Substitutions in an antibody against structural protein P5

The starting design is an antibody Fv that sits across a loop and the neighbouring helices of its target, structural protein P5.

Target: MSIEKLPRGLRNNNPGNIRNNDNVNWLGEVDATNKKDFTFEEFKDRASGYRALLKLLRNYHKLHGCRTIADYIRRWAPEHENNTSGYIIRVSREMQVPTTFVPDPDEKSIMCAMAAAISLVENGVPAIMSEVEAGWDAL

Starting design: VH: EVTLKESGPALVKPTQTLTLTCTFSGFSFSTIGTAVGWIRQPPGKALEWLANIHSYDLKLYNPSLKNRLTISKDTSKNQVVLTMTNMDPVDTATYYCARIVLLHFEVWGQGTMVTVSS VL: DIQMTQSPSSLSASVGDRVTITCLASEDLSGDLAWYQQKPGKAPKLLIYAASSLQSGVPSRFSGSGSGTDYTLTISSLQPEDFATYYCQQNFQYPITFGGGTKVEIK

This is the structural model for those sequences.
């Protein structure tokens, strides 16, 4: 598939569709003079984009007390901007764990599975797990 | 068509370790959303969940049996293996493996009866 | 752990009867409940998932309803092949737990 046919998030190497924020400097972010997307972040490679997604999930636990799958997704996709209940169900189903499941935030496999589920919901295309895992390894 | 089949010994002596293999077809552990579980049923009694394993290697065990159970997978062979240590006559049951979809057991194997006696 | 209580434990009914089986959970399941049918000597078969969604290939005389802690399986017109034991199962949280079963006998 050519890059022009990929979903926006994947074209930007931003599988989480993280919005631009001038107060945050992401590792692997495309230089400001080379950015083409004024709404969403752009990363140099896919691993940098997954790293940013995984970093946000880690911060959700560490800084905001998210414990369950549902907690993480409520913060990731708030009700005022999303069908949050539908999103929670899709992530839970993709991971094959209940919405009340409490992932170990230090466990690579489960956190990468959650990032992959979010990537699928955001982009409509299954994540390549080696790319997700490369993002984890860069944390 | 999704199928699963349990294999293992029909008779086990008390204190021995039971090893059961679930061989399946029609789906693969190569996708993130794949999971398989084990359930048992003593003769004439209710179903009891034992363990689940996911494609990303998350393993979940019934806490009442946690110290006795180990679950693993062989993705290339489409197999899941359950071991249960220190078998006792109360563990006599039919053991099933099942494919998990949307957090429920969509397709079950035929089951294998395991009798624990001296 | 979430305890699942089924009632009745057994019942007898005639072909054509409407049969209702209930499942009570010790905690709110938010609809994360499945129903299984098991015939003697066979593996369980999924009937209903997500409280009310009918599994593919299951006859429309089977239906599920309920919310919170109270769930019901209904067979609208009992058929001879419906002689079986029925189990509910919650998938709201680990550990996964089943009800004790309801044995349906045909008069």
């Amino acid at each position: 598939m050519s890059i022009e046919k990929l979903p926006r998030g994947l074209r930007n190497n931003n599988p989480g569709n993280i919005r631009n924020n001038d107060n945050v400097n992401w590792l692997g972010e495309v230089d400001a003079t080379n950015k083409k997307d004024f709404t969403f972040e752009e990363f140099k490679d896919r691993a940098s984009g997954y790293r940013a997604l995984l970093k946000l999930l880690r911060n959700y636990h560490k800084l905001h007390g998210c414990r369950t799958i549902a907690d993480y997704i409520r913060r990731w996709a708030p009700e005022h901007e999303n069908n949050t209940s539908g999103y929670i169900i899709r992530v839970s189903r993709e991971m094959q764990v209940p919405t009340t499941f409490v992932p170990d935030p230090d466990e690579k496999s489960i956190m990468c599975a959650m990032a992959a589920a979010i990537s699928l919901v955001e982009n409509g295309v299954p994540a390549i797990m080696s790319e997700v895992e490369a993002g984890w390894d860069a944390l | 068509e999704v199928t699963l089949k349990e294999s293992g010994p029909a008779l086990v002596k008390p204190t021995q370790t039971l090893t059961l293999t679930c061989t399946f077809s029609g789906f693969s552990f190569s996708t993130i959303g794949t999971a398989v579980g084990w359930i048992r049923q003593p003769p004439g009694k209710a179903l009891e969940w034992l363990a689940n394993i996911h494609s990303y290697d998350l393993k979940l065990y019934n806490p009442s049996l946690k110290n006795r159970l180990t679950i693993s997978k062989d993705t290339s062979k489409n197999q899941v293996v359950l071991t249960m240590t220190n078998m006792d006559p109360v563990d006599t049951a039919t053991y099933y493996c099942a494919r998990i979809v949307l957090l429920h057991f969509e397709v079950w194997g035929q089951g294998t009866m395991v009798t624990v006696s001296s | 752990d979430i305890q699942m209580t089924q009632s009745p434990s057994s019942l007898s009914a005639s072909v054509g009867d409407r049969v209702t089986i209930t499942c009570l959970a010790s905690e709110d399941l938010s609809g994360d409940l499945a129903w299984y049918q098991q015939k003697p000597g066979k593996a369980p078969k999924l009937l209903i998932y997500a409280a009310s969604s009918l599994q593919s290939g299951v006859p429309s005389r089977f239906s599920g309803s309920g919310s919170g802690t109270d769930y019901t399986l209904t067979i609208s017109s009992l058929q001879p092949e419906d002689f079986a034991t029925y189990y509910c199962q919650q998938n709201f949280q680990y550990p996964i737990t089943f009800g004790g079963g309801t044995k349906v006998e045909i008069k």

Numbering is sequential along each chain, without an antibody scheme. Heavy-chain Gly33, His54 and Leu102 hydrogen-bond to target Gln96 in the loop, heavy-chain Ile32 and Tyr56 rest against the helices, and the light chain meets target Pro98, Thr100 and Phe101. All structures and binding outcomes here are computed predictions, not measurements.

Design 1. What comes of serine in place of heavy-chain Gly33 and tyrosine in place of light-chain Phe92, whose backbones bond to target Gln96 and Thr100 respectively? Result: This is a far better predicted binder and becomes the current lead. Both bonds persist, Ser33 touches target Glu94, and heavy-chain Leu58 reaches target Ile110. The added packing may help, though neither substitution can be credited alone.

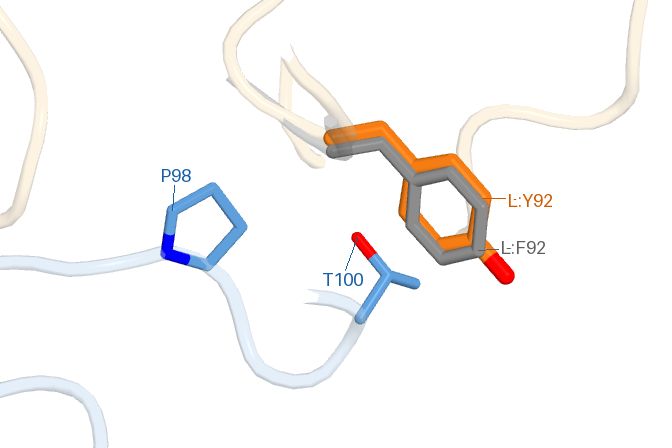
Tyrosine (orange) in place of light-chain Phe92 (gray), with target Pro98 and Thr100 (blue). Here and below, any dashes link polar atoms that lie close in one sampled model; the discussion ignores those that don't recur across predictions.

Design 2. Heavy-chain Tyr56 hydrogen-bonds to the backbone of target Met95 and nestles against target Met95, Ile110 and Ala113. What if glutamine replaces it, with valine in place of heavy-chain Leu103, which contacts target Gln96 and Val97? Result: Predicted binding is far weaker. The binder cannot be placed reliably, so contacts offer no explanation.

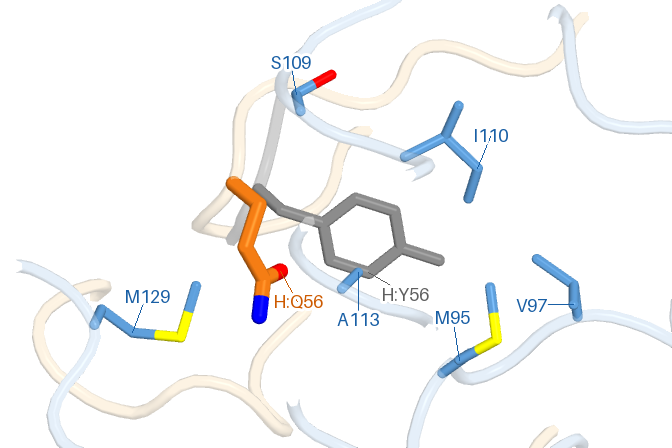
Glutamine in place of heavy-chain Tyr56, with target Met95, Ile110 and Ala113.

Design 3. What about serine in place of heavy-chain Ile100, which grazes target Gln96, and threonine in place of heavy-chain Leu103, whose backbone bonds to it? Result: The modelled interface deteriorates. Thr103 touches target Pro98 instead of Gln96 and Val97, and heavy-chain Ile32 loses helix contacts. Smaller, polar side chains may support this antibody loop less well.

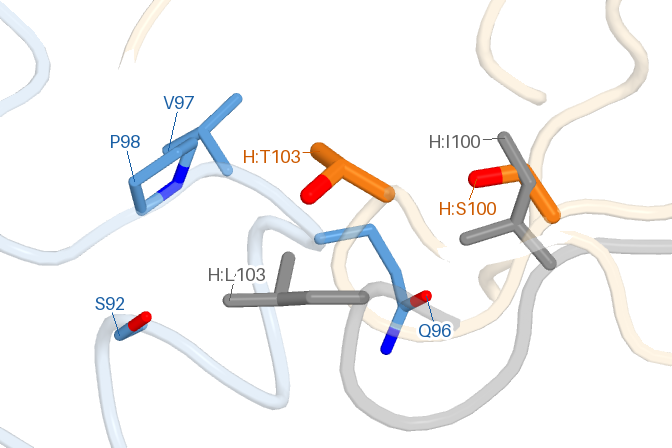
Serine and threonine in place of heavy-chain Ile100 and Leu103, with target Gln96, Val97 and Pro98.

Design 4. Heavy-chain Ser33 and Leu102 touch target Glu94 and Arg93 respectively, and both bond to target Gln96. How do lysine in place of Ser33 and tyrosine in place of Leu102 fare? Result: The design is a poorer predicted binder. Tyr102 keeps the leucine's contacts. Lys33 forms a salt bridge with Glu94, but loss of its Gln96 bond and of nearby packing may outweigh that.

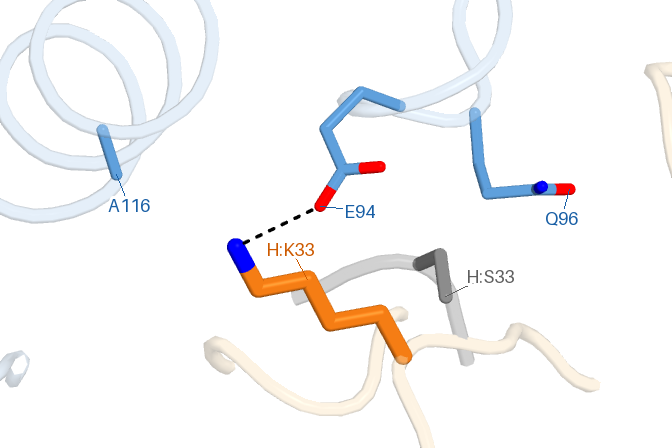
Lysine in place of heavy-chain Ser33, with target Glu94 and Gln96.

Design 5. What follows from asparagine in place of heavy-chain Ala35, which touches target Gln96, and serine in place of heavy-chain Leu102, which leans on target Arg93? Result: A weaker binder is expected. Both new residues contact Gln96, but the Arg93 contact goes, as do backbone bonds from heavy-chain Ser33 and Leu103 to Gln96, suggesting a looser hold on the target loop.

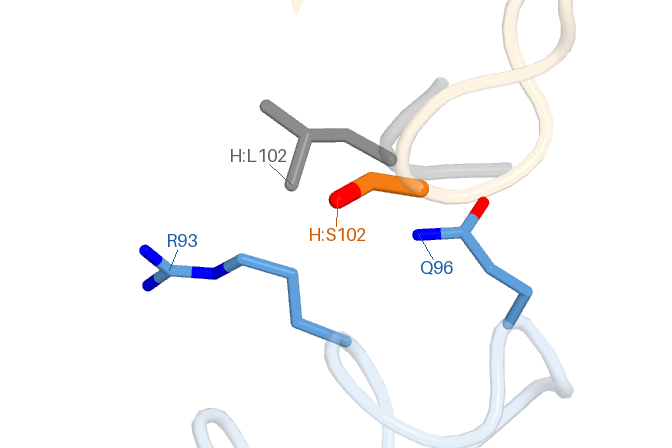
Serine in place of heavy-chain Leu102, with target Arg93 and Gln96.

Design 6. What happens with arginine in place of heavy-chain Ser33, beside target Glu94, and threonine in place of heavy-chain Tyr56, the partner of target Met95? Result: The design is predicted to bind far more weakly. No dependable arrangement emerges, so it is only an inference that threonine is too short or arginine too bulky.

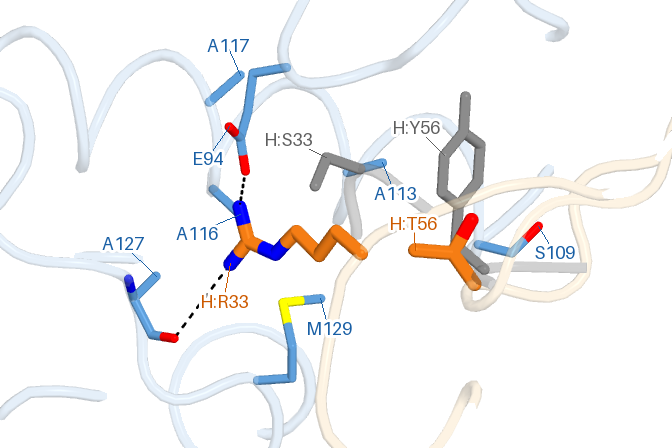
Arginine and threonine in place of heavy-chain Ser33 and Tyr56, with target Glu94, Ser109 and Ala113.

Design 7. How about asparagine in place of heavy-chain Leu102, which contacts target Arg93 and Gln96, and alanine in place of light-chain Gln93, which skims target Pro98 and Thr100? Result: The modelled interface improves, making this the current lead. Both positions keep their contacts, and heavy-chain Ile32 adds target Ala116. A polar amide may suit the arginine's surroundings, but the contacts explain little.

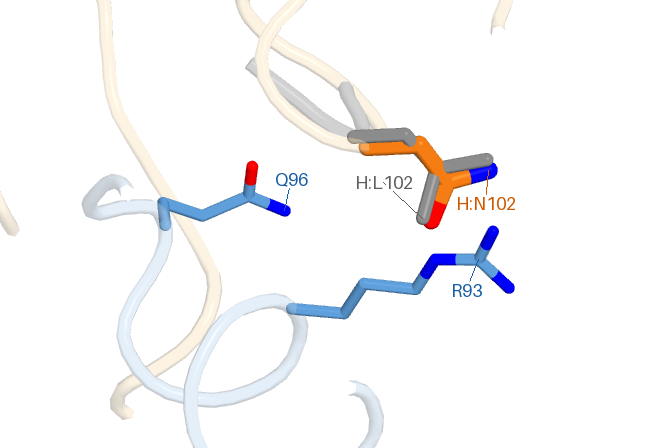
Asparagine in place of heavy-chain Leu102, with target Arg93 and Gln96.

Design 8. What is the effect of tryptophan in place of heavy-chain Tyr56, bonded to target Met95, and phenylalanine in place of light-chain Tyr94, which lies against target Pro98 and Phe101? Result: This is a far poorer predicted binder. Phe94 keeps those contacts and adds target Val97. Trp56 spreads over the helices without tyrosine's hydrogen bonds, apparently displacing heavy-chain Ile32 from target Glu94, Ala113 and Ala116.

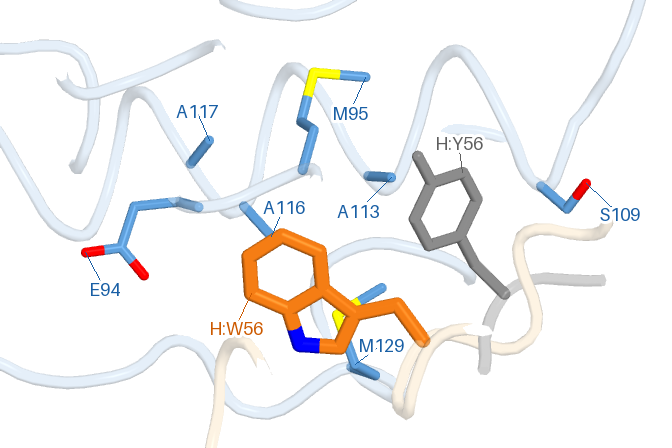
Tryptophan in place of heavy-chain Tyr56, with target Met95, Ala113, Ala116 and Met129.

Design 9. What of glutamate in place of heavy-chain Tyr56, against target Met95 and Ile110, and methionine in place of light-chain Asn91, which brushes target Pro98? Result: The modelled interface deteriorates sharply. Met91 stays peripheral, while Glu56 contacts target Ser109 and Ala113 but loses Met95 and Ile110. A charged group probably suits this hydrophobic patch poorly.

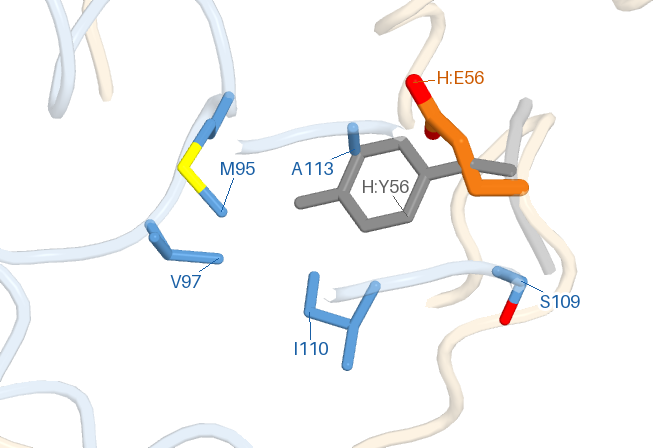
Glutamate in place of heavy-chain Tyr56, with target Met95, Ser109, Ile110 and Ala113.

Design 10. Neither heavy-chain His104 nor light-chain Asp32 touches the target consistently. What comes of serine in place of His104 and glutamate in place of Asp32? Result: The design is predicted to bind more tightly and becomes the current lead. Glu32 forms a salt bridge with target Arg93, plausibly because its extra methylene extends its reach. Ser104 makes no lasting contact but could contribute indirectly.

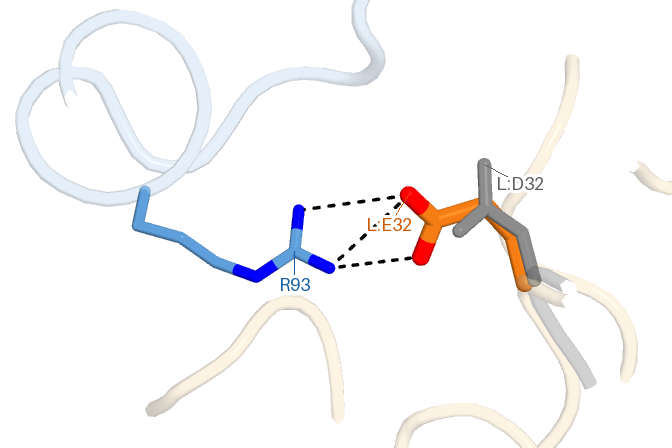
Glutamate in place of light-chain Asp32, with target Arg93.

Design 11. Heavy-chain Ile32 covers target Glu94, Ala113, Ala116, Ala117 and Met129. What if leucine replaces it, with serine in place of light-chain Asn91, at the edge of target Pro98? Result: Predicted binding is about the same, and the current lead stays. Ser91 remains marginal, Leu32 loses Ala116 and Ala117, and heavy-chain Asn102 loses its bond to target Gln96. The remaining hydrophobic packing may suffice.

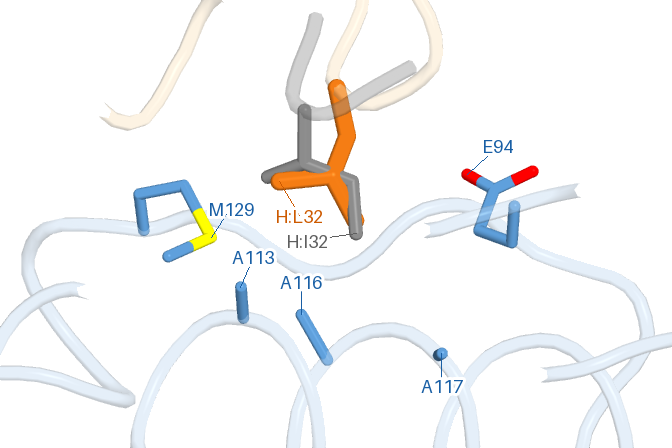
Leucine in place of heavy-chain Ile32, with target Glu94, Ala113 and Met129.

Design 12. What happens with tyrosine in place of heavy-chain His54, which contacts target Gln96 and Val97, and arginine in place of light-chain Tyr94, against target Pro98 and Phe101? Result: The design is expected to be a weaker binder. Tyr54 reproduces the histidine's contacts, whereas Arg94 finds no stable partner, so lost nonpolar packing is a plausible cause.

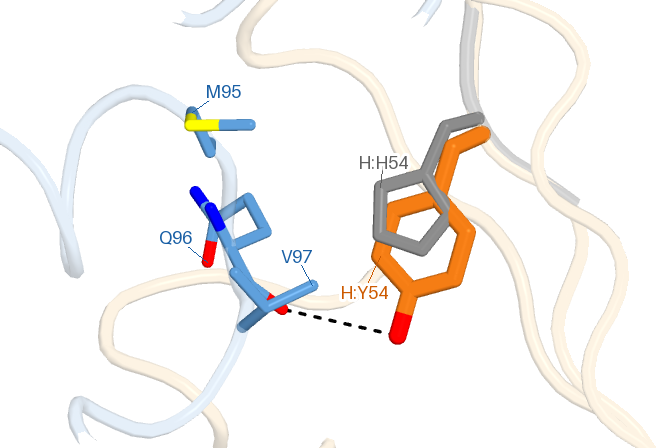
Tyrosine in place of heavy-chain His54, with target Met95, Gln96 and Val97.

Design 13. How do serine in place of light-chain Tyr92, on target Thr100, and leucine in place of light-chain Tyr94, on target Pro98 and Phe101, fare? Result: Predicted binding hardly changes, and the current lead stands. Ser92 keeps only the backbone bond to Thr100, Leu94 keeps only Pro98, and heavy-chain Asn102 loses its bond to target Gln96. Both rings appear dispensable.

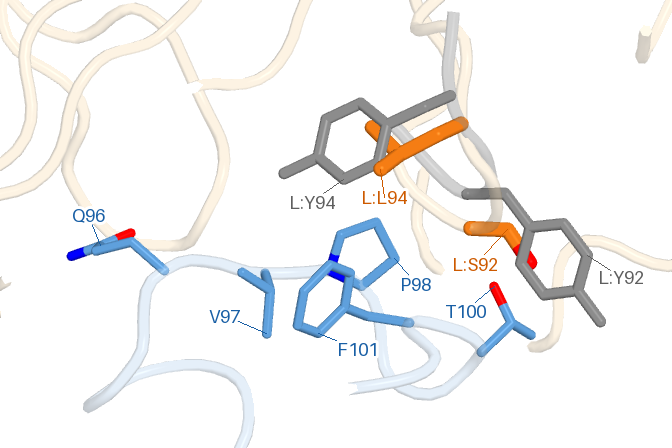
Serine and leucine in place of light-chain Tyr92 and Tyr94, with target Pro98, Thr100 and Phe101.

Design 14. What about tyrosine in place of heavy-chain Ala35, which touches target Gln96, and lysine in place of heavy-chain Val101, which only grazes it? Result: A far weaker binder is expected. Lys101 stays marginal. Tyr35 bonds to the backbone of target Glu94 and touches target Met95 and Gln96, but heavy-chain Ile32 loses helix contacts, perhaps pushed away by the added bulk.

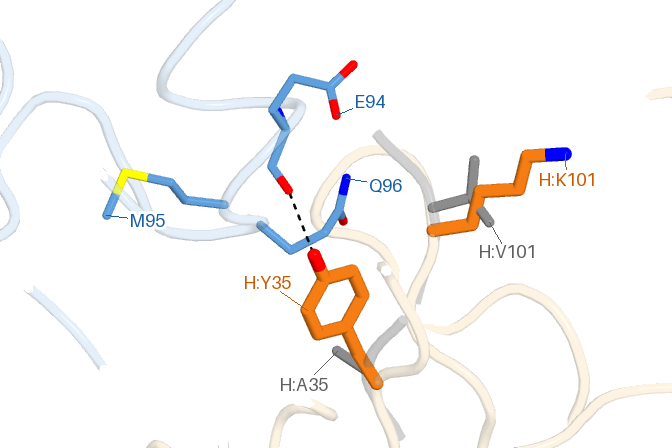
Tyrosine and lysine in place of heavy-chain Ala35 and Val101, with target Glu94, Met95 and Gln96.

The best overall is design 10, a far better predicted binder than the start, with a confidently modelled interface. It carries heavy-chain Ser33, Asn102 and Ser104 and light-chain Glu32, Tyr92 and Ala93.

Final design: VH: EVTLKESGPALVKPTQTLTLTCTFSGFSFSTISTAVGWIRQPPGKALEWLANIHSYDLKLYNPSLKNRLTISKDTSKNQVVLTMTNMDPVDTATYYCARIVNLSFEVWGQGTMVTVSS VL: DIQMTQSPSSLSASVGDRVTITCLASEDLSGELAWYQQKPGKAPKLLIYAASSLQSGVPSRFSGSGSGTDYTLTISSLQPEDFATYYCQQNYAYPITFGGGTKVEIK

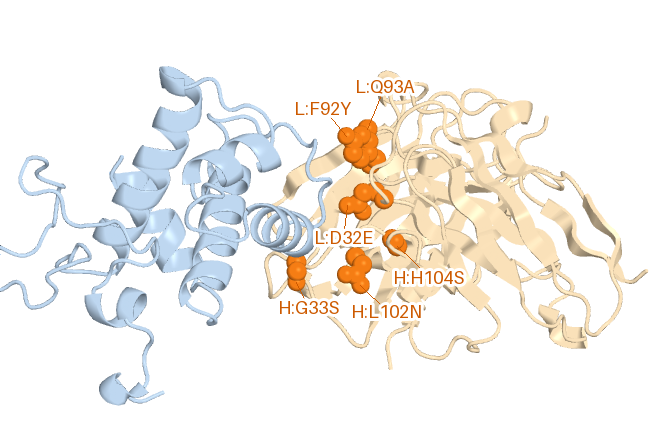
The final complex, with the target pale blue, the binder pale orange and the substituted side chains as orange spheres.

What does this target want from a binder? The predictions favor surrounding target Gln96 with hydrogen bonds from heavy-chain Ser33, His54, Asn102 and Leu103. On the helices, they favor a branched hydrophobic residue at heavy-chain position 32 and tyrosine at 56, which combines nonpolar packing with a bond to target Met95. In the light chain, they favor glutamate at 32 to reach target Arg93, a backbone bond from 92 to target Thr100, and tyrosine or leucine at 94 against target Pro98.

Because substitutions come in pairs, individual blame is uncertain. Still, the predictions disfavor replacing heavy-chain Tyr56, putting long basic residues at heavy-chain 33, enlarging heavy-chain Ala35, shrinking heavy-chain Leu103 and putting arginine at light-chain 94.